Side-chain edits in a minibinder against a Niabella DUF4296 protein

The target is a DUF4296 domain-containing protein from Niabella, with the sequence: MKLIFIFFIPFLLFCRPLNAQQPSGSSPQPKVVDAFLDFLTEKIHLTPTERNQMRPLIVGYFSETRRINKTITDPLQREQERAALKISYRKSFTPILGNQRATRFFTEEQLFRRKIREVLKGRNVKKN

The starting design is a minibinder of 82 residues: MSVEEFIEFIHDALTNPERYSEEEVIQALYFFDYLYGTLSEEDYQELLRAIRRARRNGFDPEDLREVRRTFRRLFEKYIRLA

Here is the predicted structure of the unmutated complex.
Amino acid sequence: MKLIFIFFIPFLLFCRPLNAQQPSGSSPQPKVVDAFLDFLTEKIHLTPTERNQMRPLIVGYFSETRRINKTITDPLQREQERAALKISYRKSFTPILGNQRATRFFTEEQLFRRKIREVLKGRNVKKN
Amino acid sequence: MSVEEFIEFIHDALTNPERYSEEEVIQALYFFDYLYGTLSEEDYQELLRAIRRARRNGFDPEDLREVRRTFRRLFEKYIRLA
Repeated sequence: MKLIFIFFIPFLLFCRPLNAQQPSGSSPQPKVVDAFLDFLTEKIHLTPTERNQMRPLIVGYFSETRRINKTITDPLQREQERAALKISYRKSFTPILGNQRATRFFTEEQLFRRKIREVLKGRNVKKN
Repeated sequence: MSVEEFIEFIHDALTNPERYSEEEVIQALYFFDYLYGTLSEEDYQELLRAIRRARRNGFDPEDLREVRRTFRRLFEKYIRLA
């Protein structure tokens, strides 16, 4: 029991410093993170504690994903880097969510993005 | 905030940026970039520059039309990638 808490604390410290000093204009976006957390809470039943623990990890994950997408031009290397990032963050999520929900995180993120793109597509057509 | 409310925020902030702070518009732009996997750096900066120019000039109608034209062009460009 106490060993799990010890691993959790050092692991979060390693993740946080790498993502804490984002340049201005690429800062974490509270409204985006909150919208995704609301969606996740519904889909994988986050407790309030889990939600609070996940927030900084999701901020880091979104920031790193954006960096990969903006800086790596080779499509295959970009795919490889995104996959490696997901595997790394799954390790960070697992102490919080358990193995099953840590994997489901990425499926639910894909569904979140798809759902919003479809609504925006329909809204843009109506306004034309 | 519900997903539906958030979607309305994104669309409104990028088409009517005069109603929002610069920080809010940057949040909306970040999410638009996130949704479609990646805007190129050039496309991202083009929209951001149009918004900032409009803000510097007090959101006159010509600058607002350019923001909306730019957003519509980028939205249509990237919708096919979804």

The site is almost entirely helical. Target residues Val32, Ala35, Phe62, Phe112, Ile116, Val119 and Leu120 form a nonpolar surface, bordered by basic side chains that include Lys31, Arg66, Lys70, Arg113, Arg117 and Arg123. The binder meets it mainly through the first, second and fourth of its four helices. No measurement enters this account, and every structure and effect is a prediction. Each variant is made by editing the current lead, initially the starting design, and is compared with it.

The first variant is Phe9Asp/Phe31Leu. In the binder's first helix Phe9 rests against target Lys31, while in the second Phe31 meets target Val32, Phe112 and Ile116. In silico, the pair should lower affinity, and it is set aside. The variant cannot be placed reliably on the target, so its contacts are unknown, and neither edit can be blamed alone.

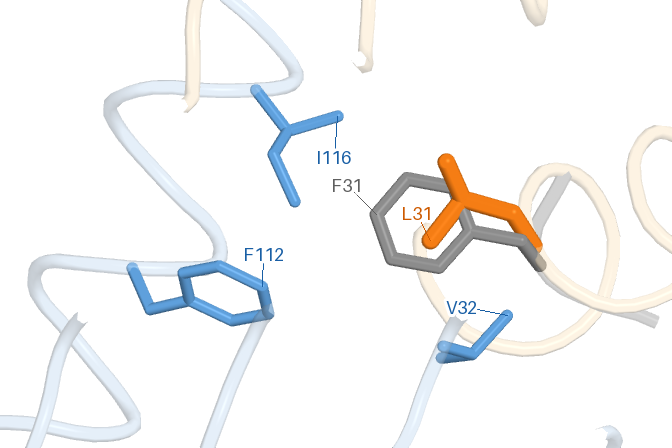
Phe31Leu beside target Val32, Phe112 and Ile116, with the old side chain in gray, the new one in orange and target residues in blue. The close-ups each come from a single predicted structure, whose polar contacts are dashed; some don't hold up in repeat predictions, and the text doesn't count them.

Phe31Arg alone replaces the same ring, which lies against target Val32, Phe112 and Ile116. This edit within the binding region is predicted to disfavor binding, and again no dependable pose emerges. A likely reason is the cost of burying a charge among nonpolar side chains.

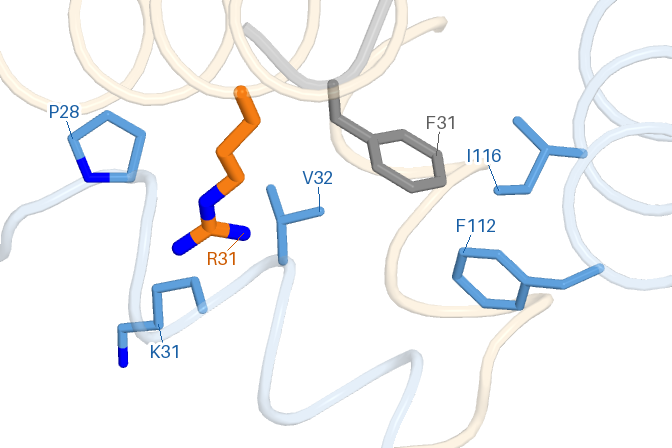
Phe31Arg with target Lys31, Val32, Phe112 and Ile116.

Phe6Trp/Phe9Gln alters the first helix, where Phe6 touches target Lys31, Val32 and Ala35, and Phe9 also touches that lysine. Carrying both edits, the binder is essentially unchanged in predicted binding. Trp6 trades target Val32 for Asp34, and Gln9 only grazes the lysine, suggesting that a ring at position 9 is dispensable in this setting.

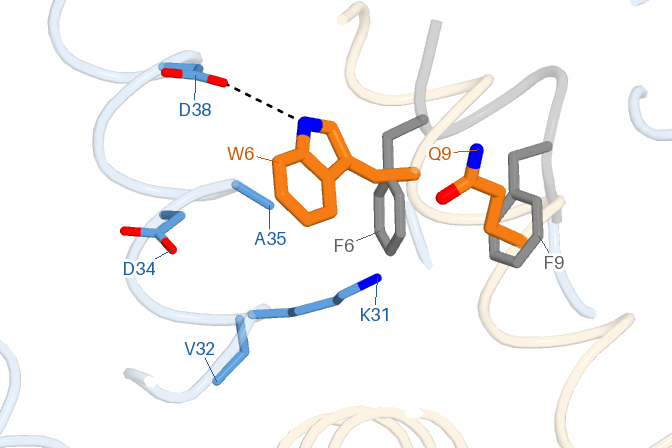
Phe6Trp/Phe9Gln with target Lys31, Val32, Asp34 and Ala35.

Phe71Tyr adds a hydroxyl to a fourth-helix residue that has no consistent contact with the target. Compared with the current lead, it is predicted to preserve affinity. The tyrosine finds no lasting partner either, which probably explains the result.

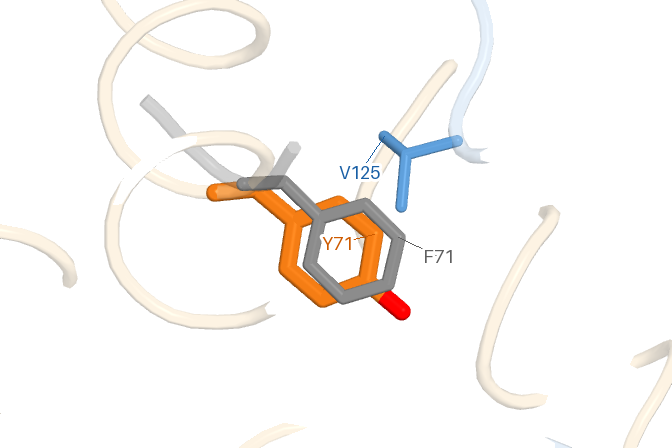
Phe71Tyr with target Val125.

Leu35Gly/Thr38Gly removes side chains around the end of the second helix. Leu35 lies against target Ile116 and Arg117 and makes a backbone hydrogen bond to the latter, whereas Thr38, in the following loop, has no regular partner. Computed binding after the edits is about the same. Gly35 keeps the hydrogen bond, and Gly38 brushes target Asn69 and Lys70. A new salt bridge from binder Glu24 to target Lys31 may help offset the lost packing.

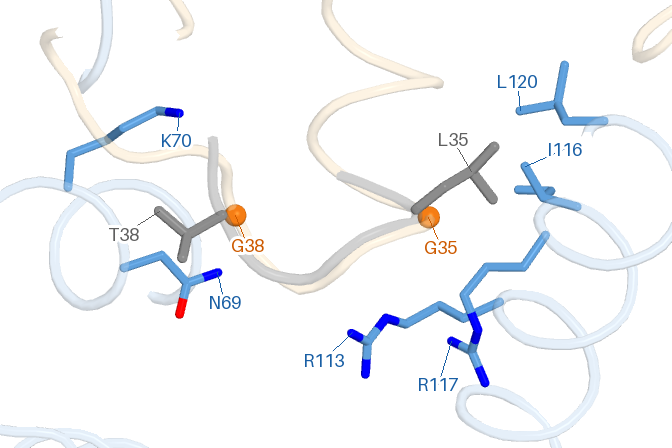
Leu35Gly/Thr38Gly with target Asn69, Lys70, Ile116 and Arg117.

Ala82Leu enlarges the binder's C-terminal residue, which touches target Arg117. In silico, it should not alter affinity. Leucine meets the same arginine and nothing further, so extra bulk at this edge seems to offer little.

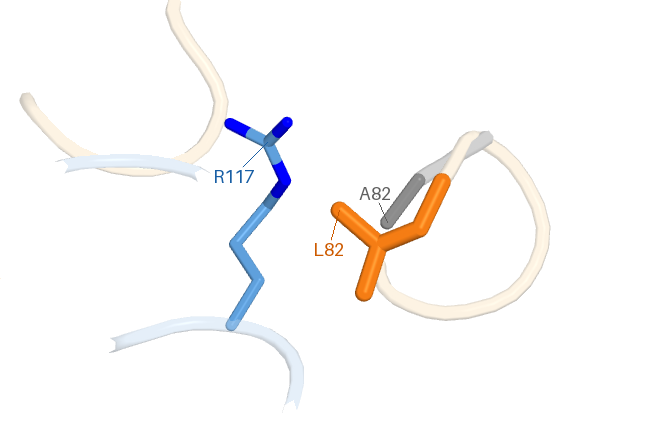
Ala82Leu with target Arg117.

His11Phe changes a first-helix residue that leans on target Arg123 and Lys127. The edit has a neutral influence on modelled binding. Phe11 retains the arginine and exchanges the lysine for target Leu120. That nonpolar pairing suits a phenyl ring, but contacts lost elsewhere may cancel any benefit.

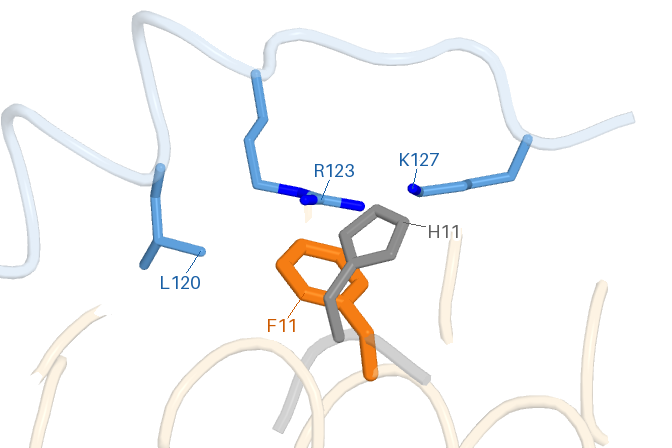
His11Phe with target Leu120, Arg123 and Lys127.

Leu35Tyr/Ala82Trp introduces aromatic rings where both old residues contact target Arg117 and Leu35 also contacts target Ile116. Carrying them, the binder is predicted to be level with the current lead. Tyr35 reaches target Phe112, Arg113 and Ile116 but loses the backbone bond to Arg117, and Trp82 extends to target Leu120. Binder Phe31 and Tyr34 both lose target Phe112, so the added bulk appears mainly to redistribute packing.

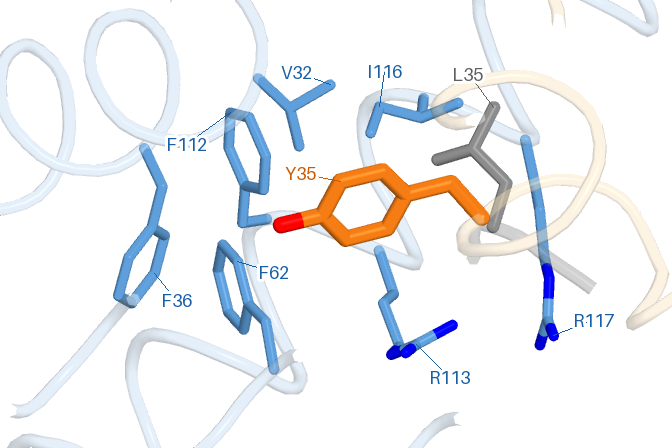
Leu35Tyr with target Phe112, Arg113, Ile116 and Arg117.

Phe6Tyr/Gln27Trp spans the first two helices. Phe6 touches target Lys31, Val32 and Ala35, while Gln27 lies along target Gln29, Pro30 and Lys31 and bonds to the lysine's backbone. The pair is predicted to preserve affinity. Tyr6 keeps target Ala35 and hydrogen bonds to Asp38, and Trp27 sits against target Pro28 and Lys31, bonding to the proline's backbone. One set of interactions seems to replace another of similar worth.

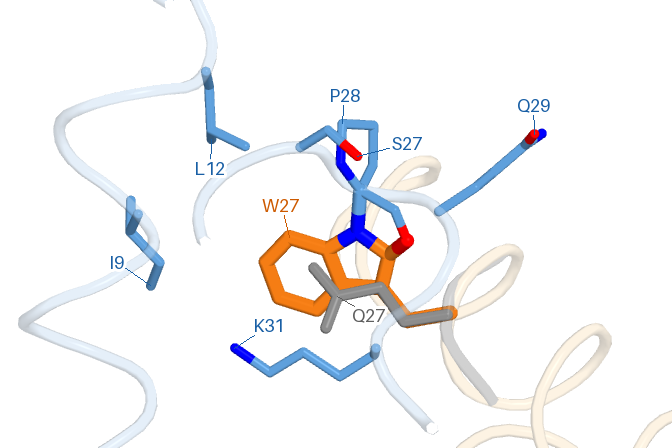
Gln27Trp with target Pro28, Gln29 and Lys31, the old binder being laid onto the new pose.

Ile7Ala shortens a first-helix side chain that meets target Ile116, Val119 and Leu120. Predicted binding after this edit is stronger, and the variant becomes the current lead. Ala7 keeps target Val119, while binder Val3 gains target Phe39, Phe112 and Lys115. The smaller residue plausibly lets the start of the helix settle closer to the target.

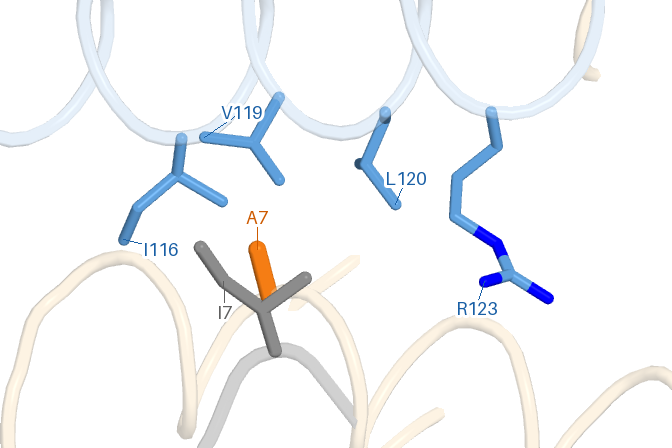
Ile7Ala with target Ile116, Val119, Leu120 and Arg123.

Phe71Tyr/Phe75Tyr modifies the fourth helix, where Phe71 has no stable partner and Phe75 touches target Leu120. Carrying both tyrosines, the binder is improved in predicted binding, and they are retained alongside Ala7. Tyr71 hydrogen bonds to target Asn124, Tyr75 rests against that asparagine, and binder Ile10 gains target Leu120. Hydroxyl-bearing rings appear to suit this polar edge. Phe71Tyr alone is neutral in the starting design, so the gain may depend on Tyr75, on the pairing or on the Ala7 background.

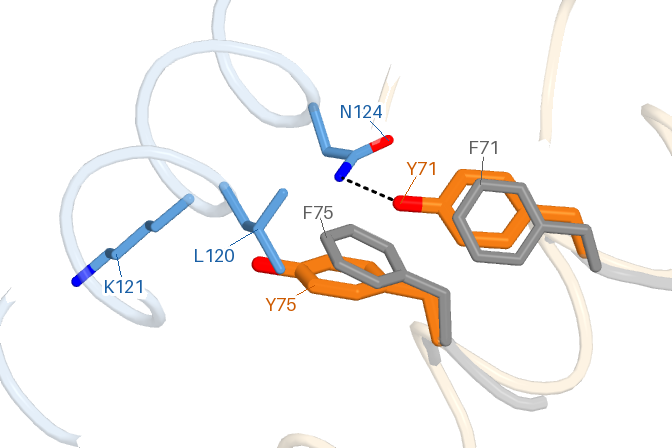
Phe71Tyr/Phe75Tyr with target Leu120, Lys121 and Asn124.

Ala7Ile/Ile26Val restores the original residue at position 7 and trims one in the second helix. In the current lead, Ala7 touches target Ile116 and Val119, and Ile26 only skims target Gln29. The pair is predicted to reduce affinity greatly. Ile7 regains target Leu120, but the pose shifts, parting binder Met1 from target Asp38 and binder Val3 from target Phe39. Since Val26 keeps the same faint contact, bulk at position 7 is the likelier cause, although this variant does not isolate it.

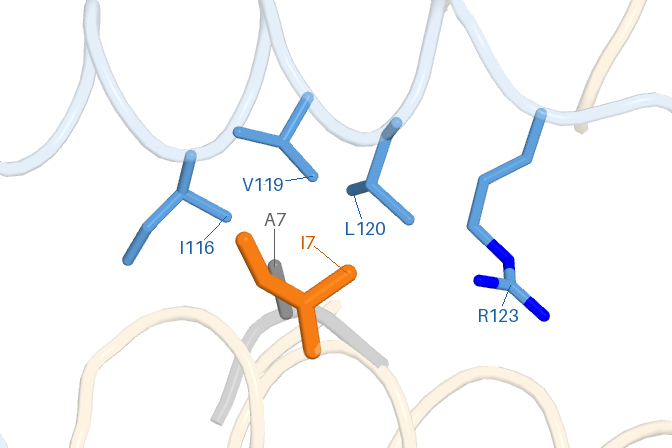
Ala7Ile with target Ile116, Val119, Leu120 and Arg123.

Ile26Glu/Phe31Ala changes the second helix, with Ile26 at the fringe of target Gln29 and Phe31 against target Val32, Phe112 and Ile116. Modelled binding after the edits is stronger, and both pass into the current lead. Glu26 has no persistent contact and Ala31 keeps only target Val32, but binder Glu8, Tyr34 and Tyr75 gain target Val119, Val32 and Leu120, respectively. Alanine may allow a closer fit than the larger leucine or arginine tried in the starting design, and glutamate may complement the basic site from a distance. Their contributions cannot be separated.

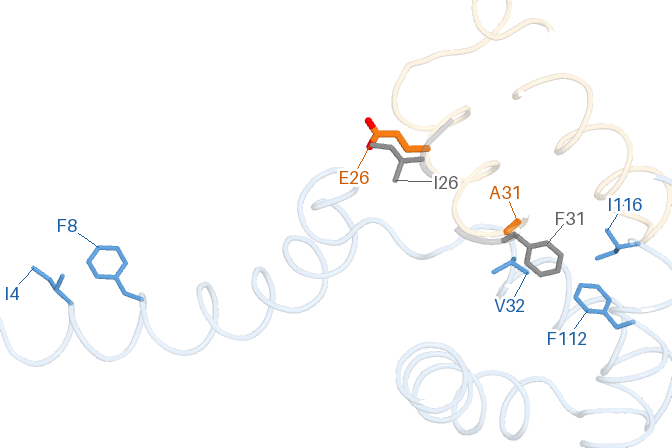
Ile26Glu/Phe31Ala with target Val32, Phe112 and Ile116.

Phe6Leu replaces a ring that now contacts target Lys31, Val32, Ala35 and Ile116. In silico, it should leave affinity about where it is. Leucine holds all of these except the lysine, suggesting that nonpolar surface matters more here than aromaticity.

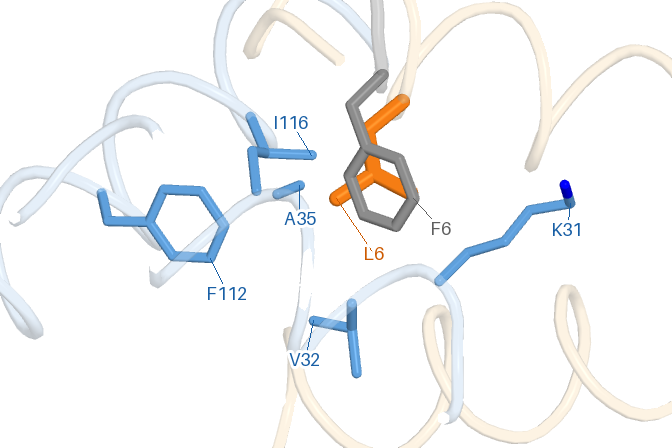
Phe6Leu with target Lys31, Val32, Ala35 and Ile116.

Tyr34Phe removes the hydroxyl from a second-helix residue that sits among target Val32, Phe62, Phe112 and Arg113 and hydrogen bonds to target Glu109. This edit within the binding region is computed to be neutral. Phe34 keeps the packing and makes a backbone bond to target Arg113, so the bond to the glutamate appears expendable.

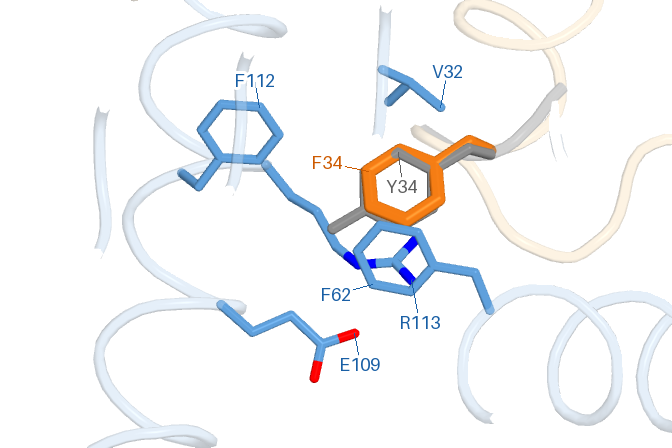
Tyr34Phe with target Val32, Phe62, Glu109, Phe112 and Arg113.

Glu76Asp shortens an acidic fourth-helix residue with no sustained target contact. Carrying it, the binder is unchanged in expected binding. Aspartate keeps the charge and likewise stays free of the target, so little effect is plausible.

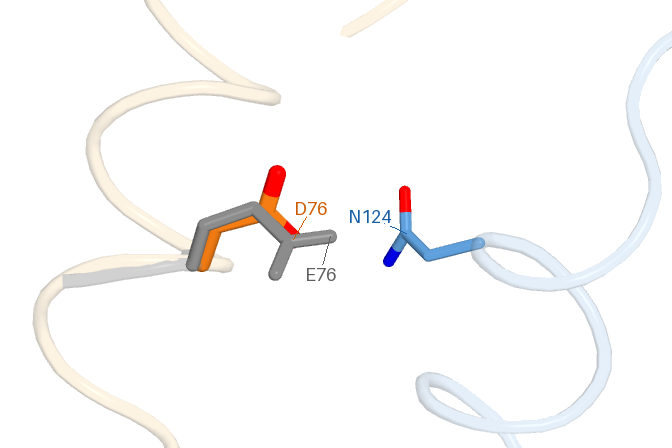
Glu76Asp with target Asn124.

Tyr34Val takes away the whole ring that meets target Val32, Phe62, Phe112 and Arg113, together with its bond to target Glu109. Compared with the current lead, it is predicted to preserve affinity. Val34 touches target Phe62 and makes a backbone bond to Arg113. Neighbors may compensate, as binder Leu35 now reaches target Phe112 and binder Tyr36 reaches target Leu120.

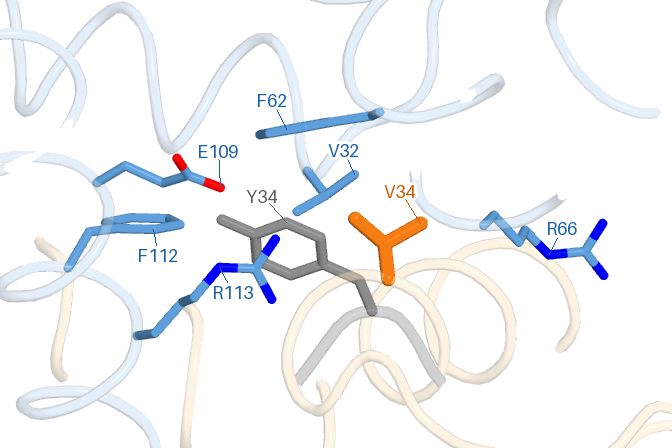
Tyr34Val with target Val32, Phe62, Glu109, Phe112 and Arg113.

Leu35Ala/Thr38Gly returns to the end of the second helix. Leu35 now lies against target Arg113 and Ile116, with a backbone bond to that arginine, and Thr38 scarcely reaches target Arg78. Predicted binding after the edits is stronger, and this variant becomes the current lead. Ala35 keeps target Ile116 and makes a backbone bond to Arg117, while Gly38 lightly meets target Asn69 and Lys70. Binder Tyr34 gains a backbone bond to target Arg113, Tyr36 a contact with target Leu120, and Arg72 a hydrogen bond to target Asn124. Smaller residues may seat this turn better, with alanine supplying packing and helix stability that glycine lacks. The neutral double-glycine variant has a different background, however, so neither edit can take sole credit.

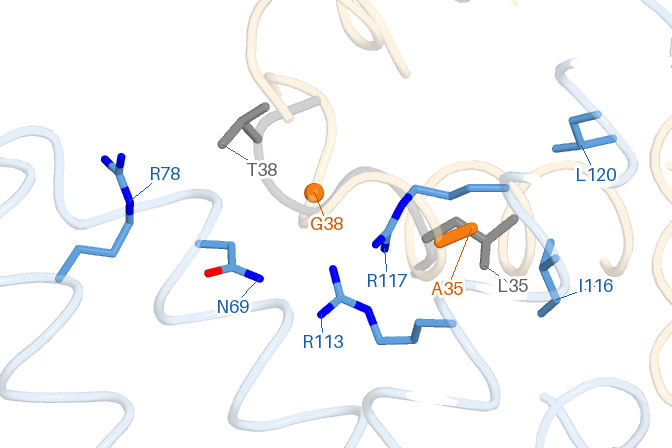
Leu35Ala/Thr38Gly with target Asn69, Arg78, Arg113, Ile116 and Arg117.

Ala7Glu puts a charged side chain where alanine faces target Ile116 and Val119. In silico, it should lower affinity sharply, and it is not kept. Glu7 touches only the valine, binder Glu8 loses that same residue, and binder Arg72 loses its bond to target Asn124. Glutamate is probably both too long and too polar for this close nonpolar contact.

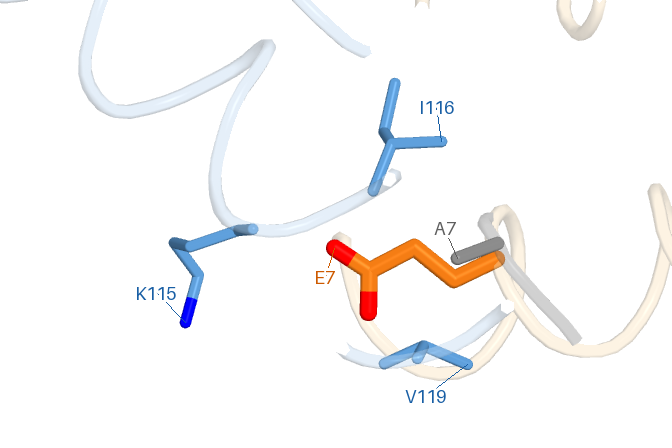
Ala7Glu with target Lys115, Ile116 and Val119.

The best design overall carries Ile7Ala/Ile26Glu/Phe31Ala/Leu35Ala/Thr38Gly/Phe71Tyr/Phe75Tyr. It is predicted to bind far better than the starting design, and its interface is modelled with confidence.

Its sequence is: MSVEEFAEFIHDALTNPERYSEEEVEQALYAFDYAYGGLSEEDYQELLRAIRRARRNGFDPEDLREVRRTYRRLYEKYIRLA

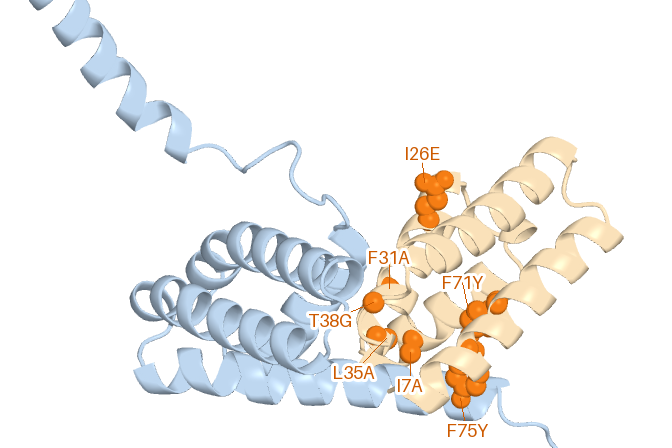
The whole final complex, with the target in pale blue, the binder in pale orange and side chains that differ from the start as orange spheres.

The predictions favor a binder that presents small side chains to the nonpolar surface around target Val32, Ile116 and Val119. The evidence is clearest for alanine at binder position 7. Alanine at 31 and 35 is also favored, though only tested together with Glu26 and Gly38, respectively. Around these positions, binder Val3, Phe6, Ile10, Tyr30, Tyr34 and Tyr36 supply much of the packing, with leucine tolerated at 6 and phenylalanine or valine at 34.

At the rim, the favored model pairs acidic binder residues with basic target ones: Glu4 with Lys115, Glu8 with Arg123, and Asp33 with Arg66 and Lys70, although no variant tests these directly. The binder backbone between positions 34 and 39 hydrogen bonds to target Arg113, Arg117, Asn69 and Lys70, and tyrosines at 71 and 75 together suit the edge at target Asn124. The predictions argue against bulk or negative charge at position 7, arginine at 31 and the Phe9Asp/Phe31Leu combination, and they show no benefit from the larger side chains tried at 6, 11, 27, 35 and 82.